# Mutating a minibinder against a gamma-glutamylcyclotransferase family protein

Our target is a gamma-glutamylcyclotransferase family protein from Verrucomicrobiota.

Target sequence: MLIFVYGTLKRDGSNHHWMQGQKFVAEASTEPHYRLYELEGYPGMVSTSDGLSIQGEVWEVDAAGLHRLDLLEDTASGEYVRERLPMQPPFDTQHVEGYRYLLPIDGKKDLGDNWLIDRPF

Starting binder: GPLDEMEPVIILVQASTRLQKQGKMGSAEFKKLLKQLRAKVAAAEKKGYMRYLPRKMRNKLERLMAAVNQ

Every structure and binding outcome here is a computational prediction, and none comes from an assay.

## 1. Binder position 55

We begin in helix 3, with R to P at position 55. This form is predicted to grip the target less tightly. The arginine only grazes target E40 and Y42, and proline likewise brushes S14, N15 and Y42. Neighboring binder residues gain contacts, but losing a positive charge near E40, or constraining the backbone, may cost more.

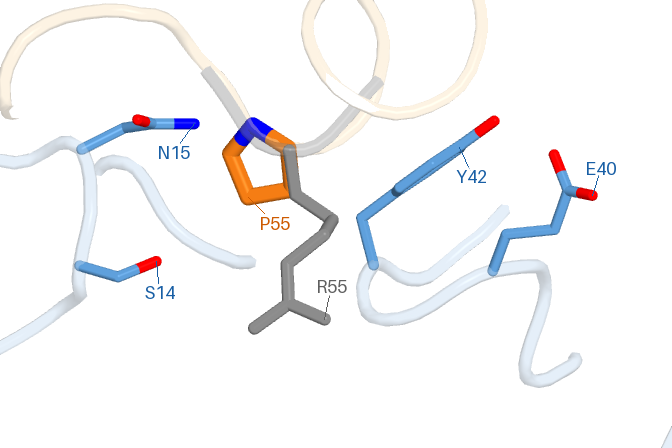
R to P at position 55 near target S14, N15, E40 and Y42, with the old side chain gray, the new one orange and target residues blue. Here and below, any dashes link polar atoms that lie close in one sampled model; the text goes by what most predictions agree on, which may be fewer bonds.

## 2. Binder positions 3 and 59

If L to A at position 3 and N to M at position 59 go ahead, the working design is expected to remain the better binder. In helix 1, leucine reaches target H17, W18, Q20 and R68, while the small alanine reaches only W18. In helix 3, methionine rests against target E40 but gives up asparagine's hydrogen bond to its backbone. Either loss could be responsible.

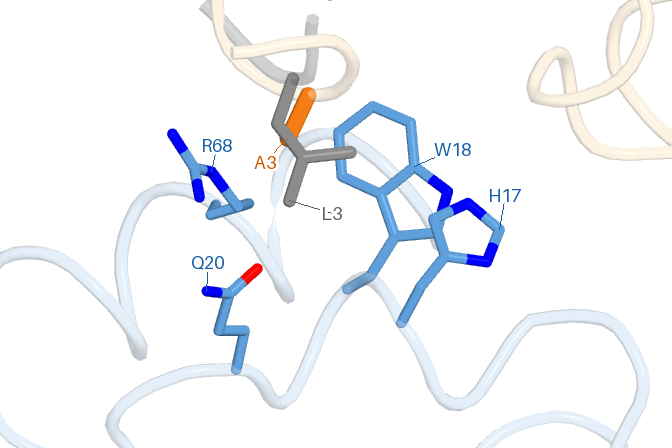
L to A at position 3, with target H17, W18, Q20 and R68.

## 3. Binder position 56

Next is K to E at position 56, in helix 3. Predicted affinity worsens. Both side chains lie against target Y42, but lysine forms a salt bridge with E73, whereas glutamate puts a negative charge beside E73 and E79. Repulsion is the likely explanation.

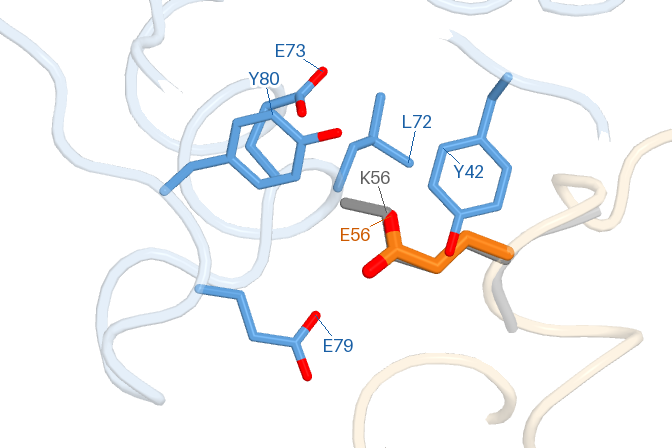
K to E at position 56, with target Y42, E73 and E79.

## 4. Binder position 55

The variant with R to K at position 55 is predicted to be about as able to bind. Lysine settles against target Y42, which arginine only skims. Both are long and positive, which may make them interchangeable here. We keep arginine.

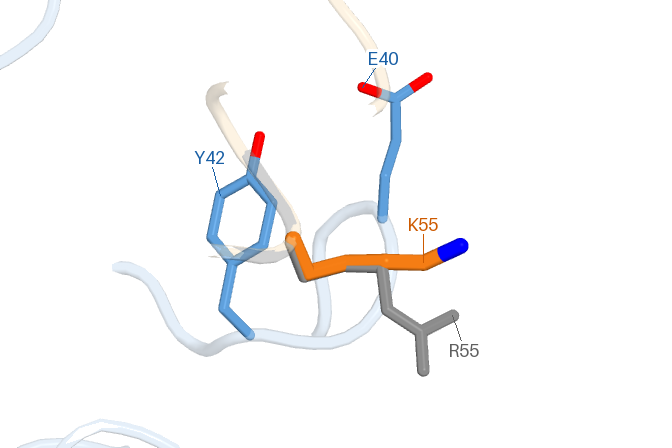
R to K at position 55, with target E40 and Y42.

## 5. Binder positions 7 and 63

With E to K at position 7 and R to K at position 63, the modelled grip weakens. Position 63, in helix 3, keeps its salt bridge to target E40. Position 7, in helix 1, still touches target L71 but loses W18 and its salt bridge to R68. Binder L3 and D4 let go of R68 too. I suspect the charge reversal, though this step cannot separate the mutations.

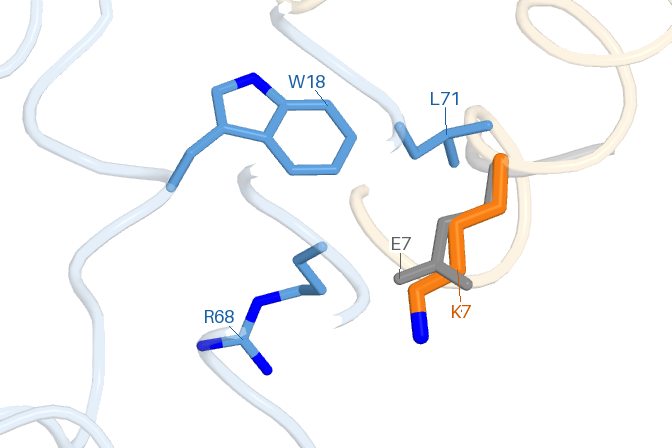
E to K at position 7, with target W18, R68 and L71.

## 6. Binder position 55

If we make R to F at position 55, the working design should still bind better, by prediction. The ring leaves target E40 and Y42 and scarcely reaches N15, while binder K21 loses its salt bridge to target E79. As with proline, removing the flexible, positive side chain seems costly.

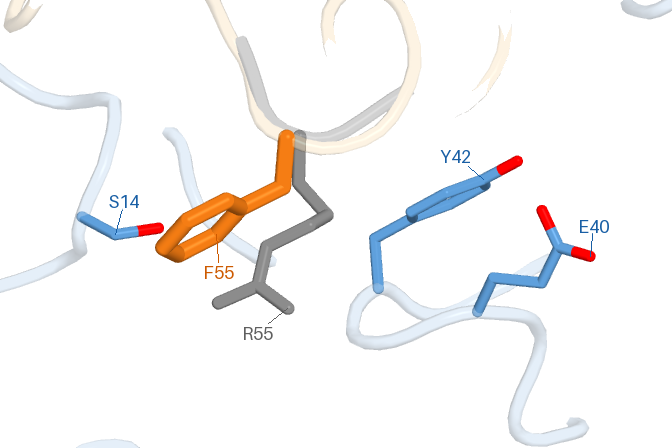
R to F at position 55, with target S14, E40 and Y42.

## 7. Binder position 21

Now take K to L at position 21, in helix 1. Computed affinity is roughly maintained. The salt bridge to target E79 disappears, and leucine finds no lasting partner. That bridge may be worth little, or a new hydrogen bond from binder K56 to the target's L72 backbone may compensate. K21 stays.

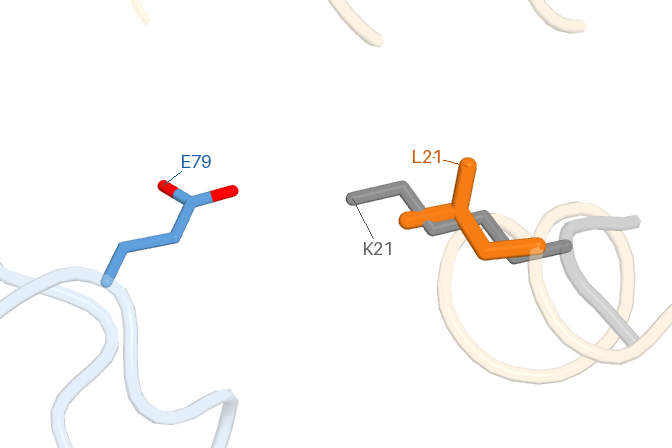
K to L at position 21, with target E79.

## 8. Binder position 56

The variant with K to M at position 56 is predicted to be better able to bind. Methionine gives up the salt bridge to target E73, but nestles against Y42, E73 and Y80, and binder M57 now meets target D74. Despite the acids nearby, this site seems to prefer a flexible, nonpolar chain that can fit against the tyrosines. This becomes our working design.

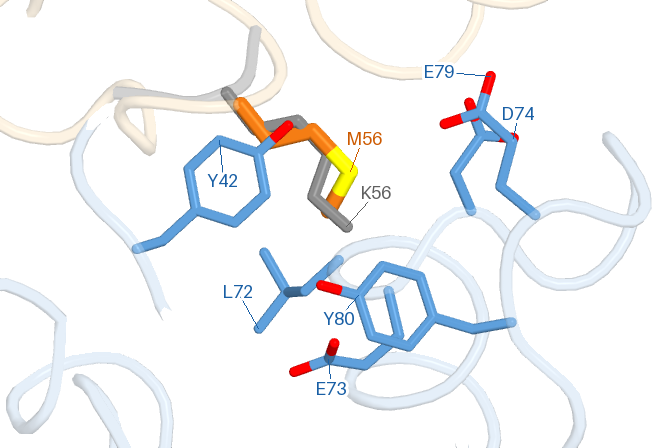
K to M at position 56, with target Y42, E73, D74 and Y80.

## 9. Binder position 7

With E to D at position 7, the binder is predicted to hold the target less tightly. Aspartate preserves the salt bridge to target R68 but, being a carbon shorter, no longer touches W18. So length appears to matter here, even with the charge unchanged.

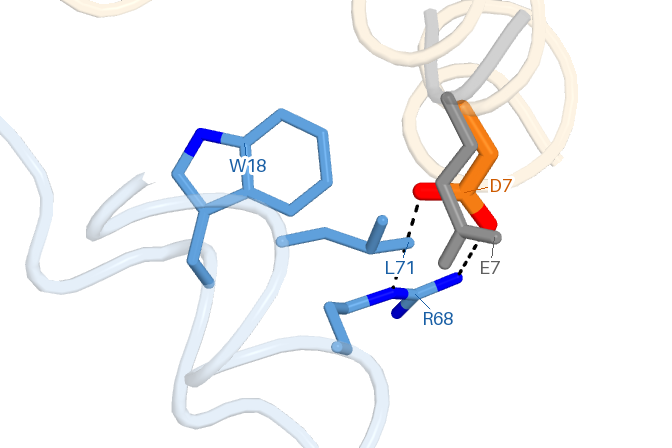
E to D at position 7, with target W18, R68 and L71.

## 10. Binder position 17

If T to V at position 17 goes ahead, the working design is about matched in predicted binding. Neither residue at this helix 1 position makes steady contact with the target, so swapping a hydroxyl for a methyl probably changes little. We keep threonine.

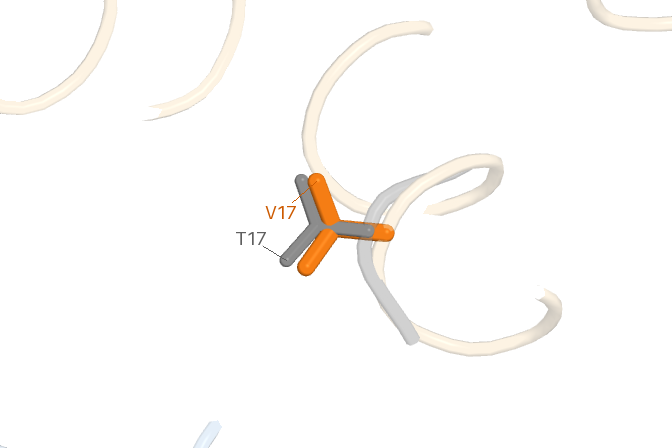
T to V at position 17, with no target residue close enough to draw.

## 11. Binder position 56

Here we try M to F at position 56. Predicted affinity worsens sharply. The ring keeps target Y42 and reaches L72, but loses E73 and Y80. Binder R55 also comes away from target G41 and Y42, and binder M57 from target D74, although binder R18 gains a salt bridge there. A bulky, rigid ring apparently cannot fit as methionine does.

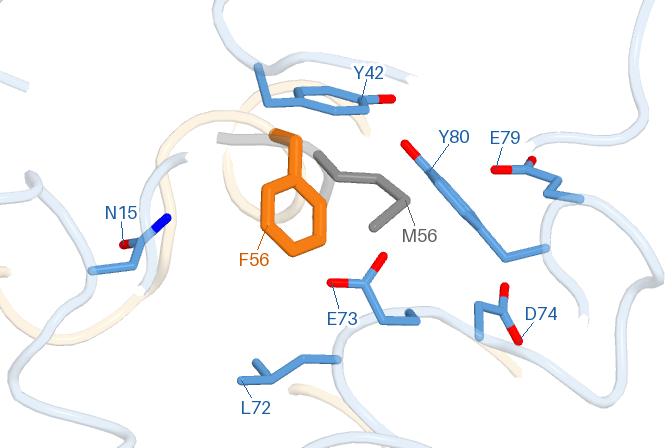
M to F at position 56, with target Y42, L72, E73 and Y80.

## 12. Binder position 10

The variant with I to M at position 10 is expected to bind about equally well. From helix 1, isoleucine touches target W18, and methionine extends to L71 and L72 too. Either seems to suit this hydrophobic patch, and the added contacts bring no clear benefit. Isoleucine stays.

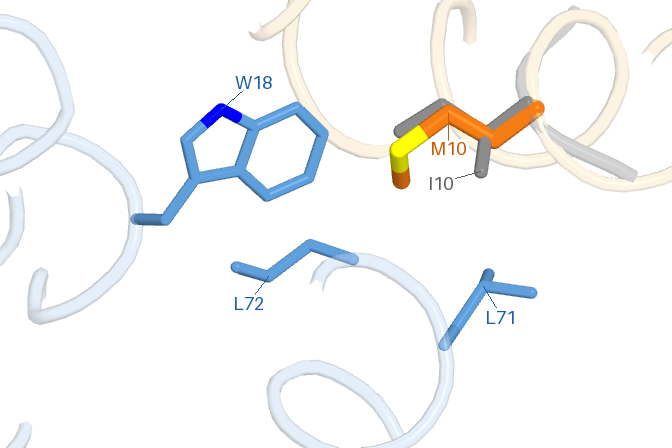
I to M at position 10, with target W18, L71 and L72.

## 13. Binder positions 52 and 60

The form with Y to F at position 52 and K to V at position 60 has a far weaker predicted grip. Loop position 52 retains its contact with target H17 and its backbone hydrogen bond to W18, and adds one to H17. In helix 3, valine loses lysine's salt bridges to target D74 and E79, and binder R55 and M56 shed contacts too. The lost lysine is the likelier cause, though neither mutation is tried alone.

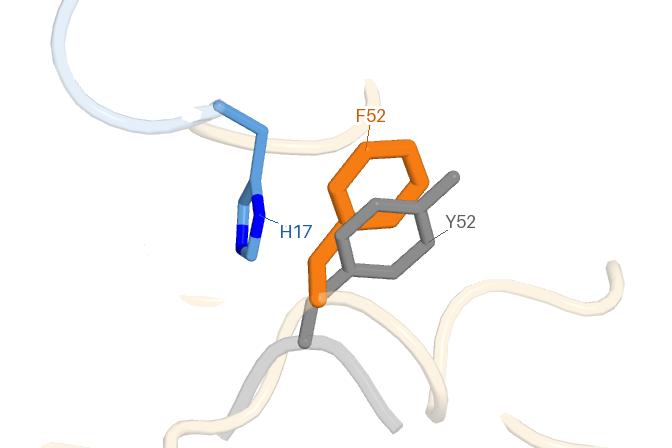
Y to F at position 52, with target H17.

## 14. Binder position 3

If we make L to M at position 3, predicted binding is about level with the working design. Both side chains lean on target H17 and W18, which suggests that either sizeable hydrophobic chain will do. We keep leucine.

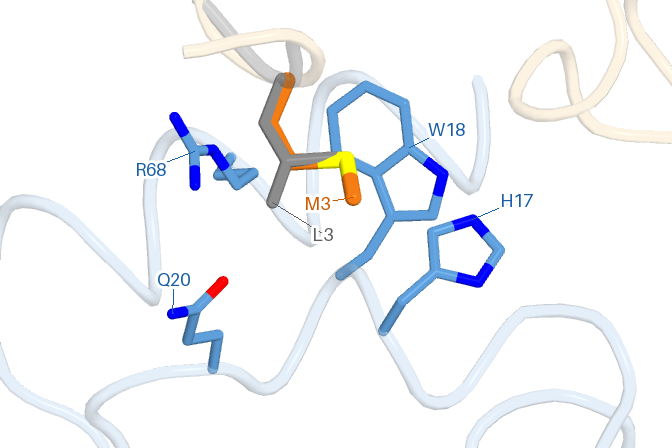
L to M at position 3, with target H17, W18, Q20 and R68.

## 15. Binder positions 55 and 56

Now we pair R to N at position 55 with M to L at position 56. Modelled affinity falls. Asparagine leaves target G41 and Y42 for F121, while leucine holds Y42 and E73 but misses Y80. Binder Q14 gains a hydrogen bond to target D74. Both replacements have less reach, and either could explain the decline.

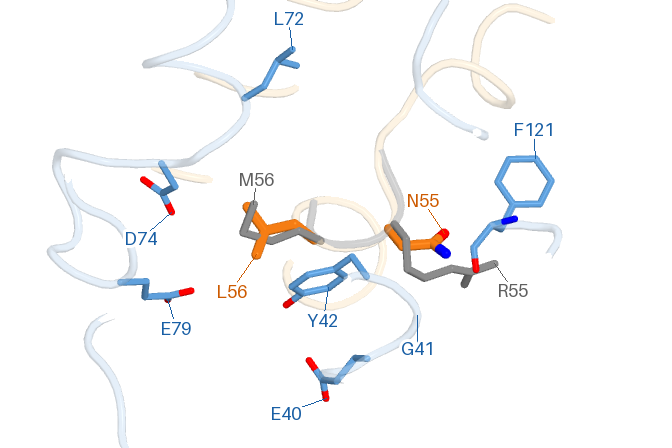
R to N at position 55 and M to L at position 56, with target G41, Y42 and F121.

## 16. Binder position 57

The variant with M to L at position 57 is predicted to be less able to bind. At this helix 3 position, methionine lies against target D74, whereas leucine only glances off L72. The shorter, branched chain may fail to span the gap.

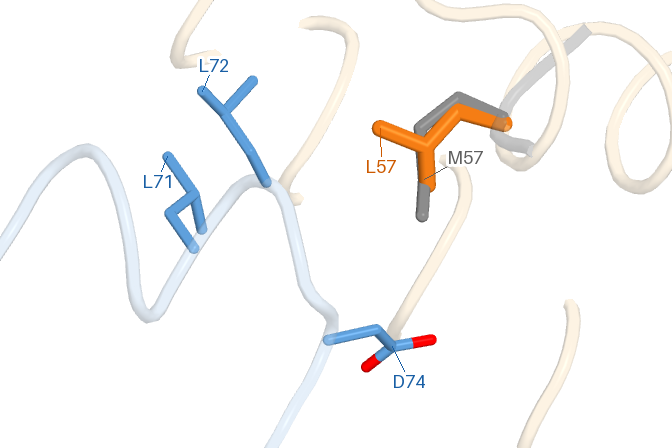
M to L at position 57, with target L71, L72 and D74.

## 17. Binder position 57

With M to K at position 57, the computed grip is looser. Lysine trades target D74 for contact with L72 and a hydrogen bond to its backbone. Meanwhile, binder Q14 loses its hydrogen bond to the target's L71 backbone, and binder R55 and M56 lose target Y42 and E73, respectively. The new bond may come at its neighbors' expense.

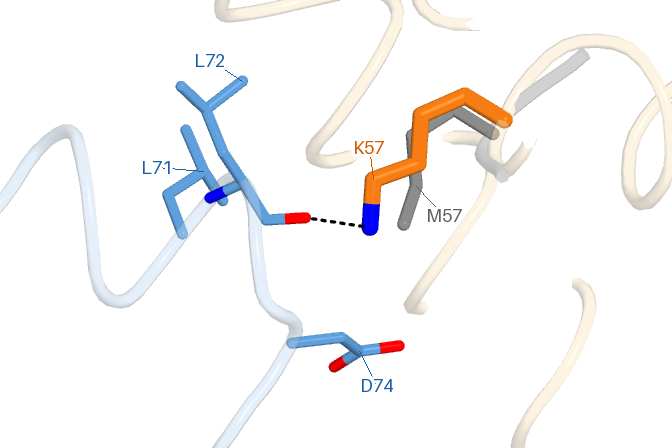
M to K at position 57, with target L71, L72 and D74.

## 18. Binder positions 13 and 57

If V to I at position 13 and M to Q at position 57 go ahead, the working design is predicted to be outperformed. Position 13, in helix 1, has no steady target contact before or after. Glutamine exchanges methionine's contact with target D74 for a hydrogen bond to the L72 backbone, without the neighboring losses we see with lysine. A neutral donor may suit this spot, but isoleucine could contribute indirectly, so neither gets sole credit. We carry both forward.

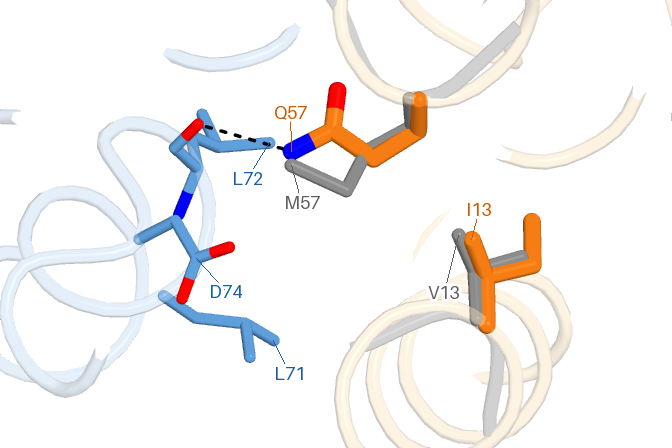
V to I at position 13 and M to Q at position 57, with target L71, L72 and D74.

## What the target wants

Our best design carries V to I at position 13, K to M at position 56 and M to Q at position 57. It is predicted to bind far better than the start, with a confidently modelled interface.

Final binder: GPLDEMEPVIILIQASTRLQKQGKMGSAEFKKLLKQLRAKVAAAEKKGYMRYLPRMQRNKLERLMAAVNQ

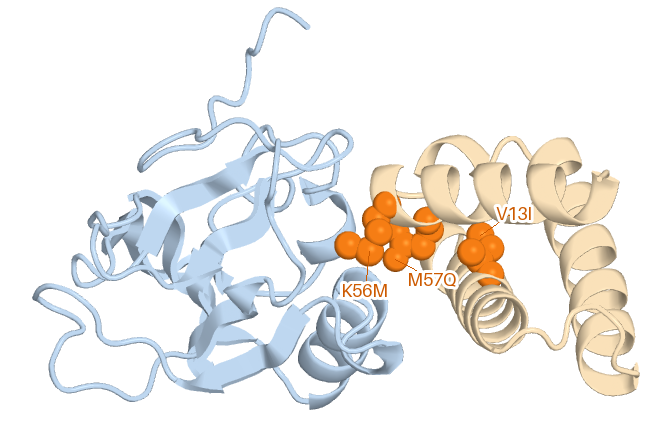
The final complex, with the target pale blue, the binder pale orange and side chains that differ from the start as orange spheres.

Along helix 1, the predictions favor hydrophobic side chains at positions 3, 6, 10 and 11, covering the target's W18 and L71 patch. Beside them, binder D4 and E7 pair with target R68, and glutamate's length is preferred at position 7. The binder's loop adds Y52 and P54 around target N15, H17 and W18.

Along helix 3, they favor a long, positive residue at position 55 and methionine at 56, against target Y42, E73 and Y80. Glutamine at 57, bonded to the target's L72 backbone, is favored in company with binder I13. The best design also retains N59 and R63 facing target E40, and K60 between target D74 and E79, though these are never mutated alone.

The predictions argue against proline or phenylalanine at 55, glutamate or phenylalanine at 56, leucine or lysine at 57, and shortening the acid at 7. Less directly, they warn against reversing that acid's charge or removing the lysine at 60.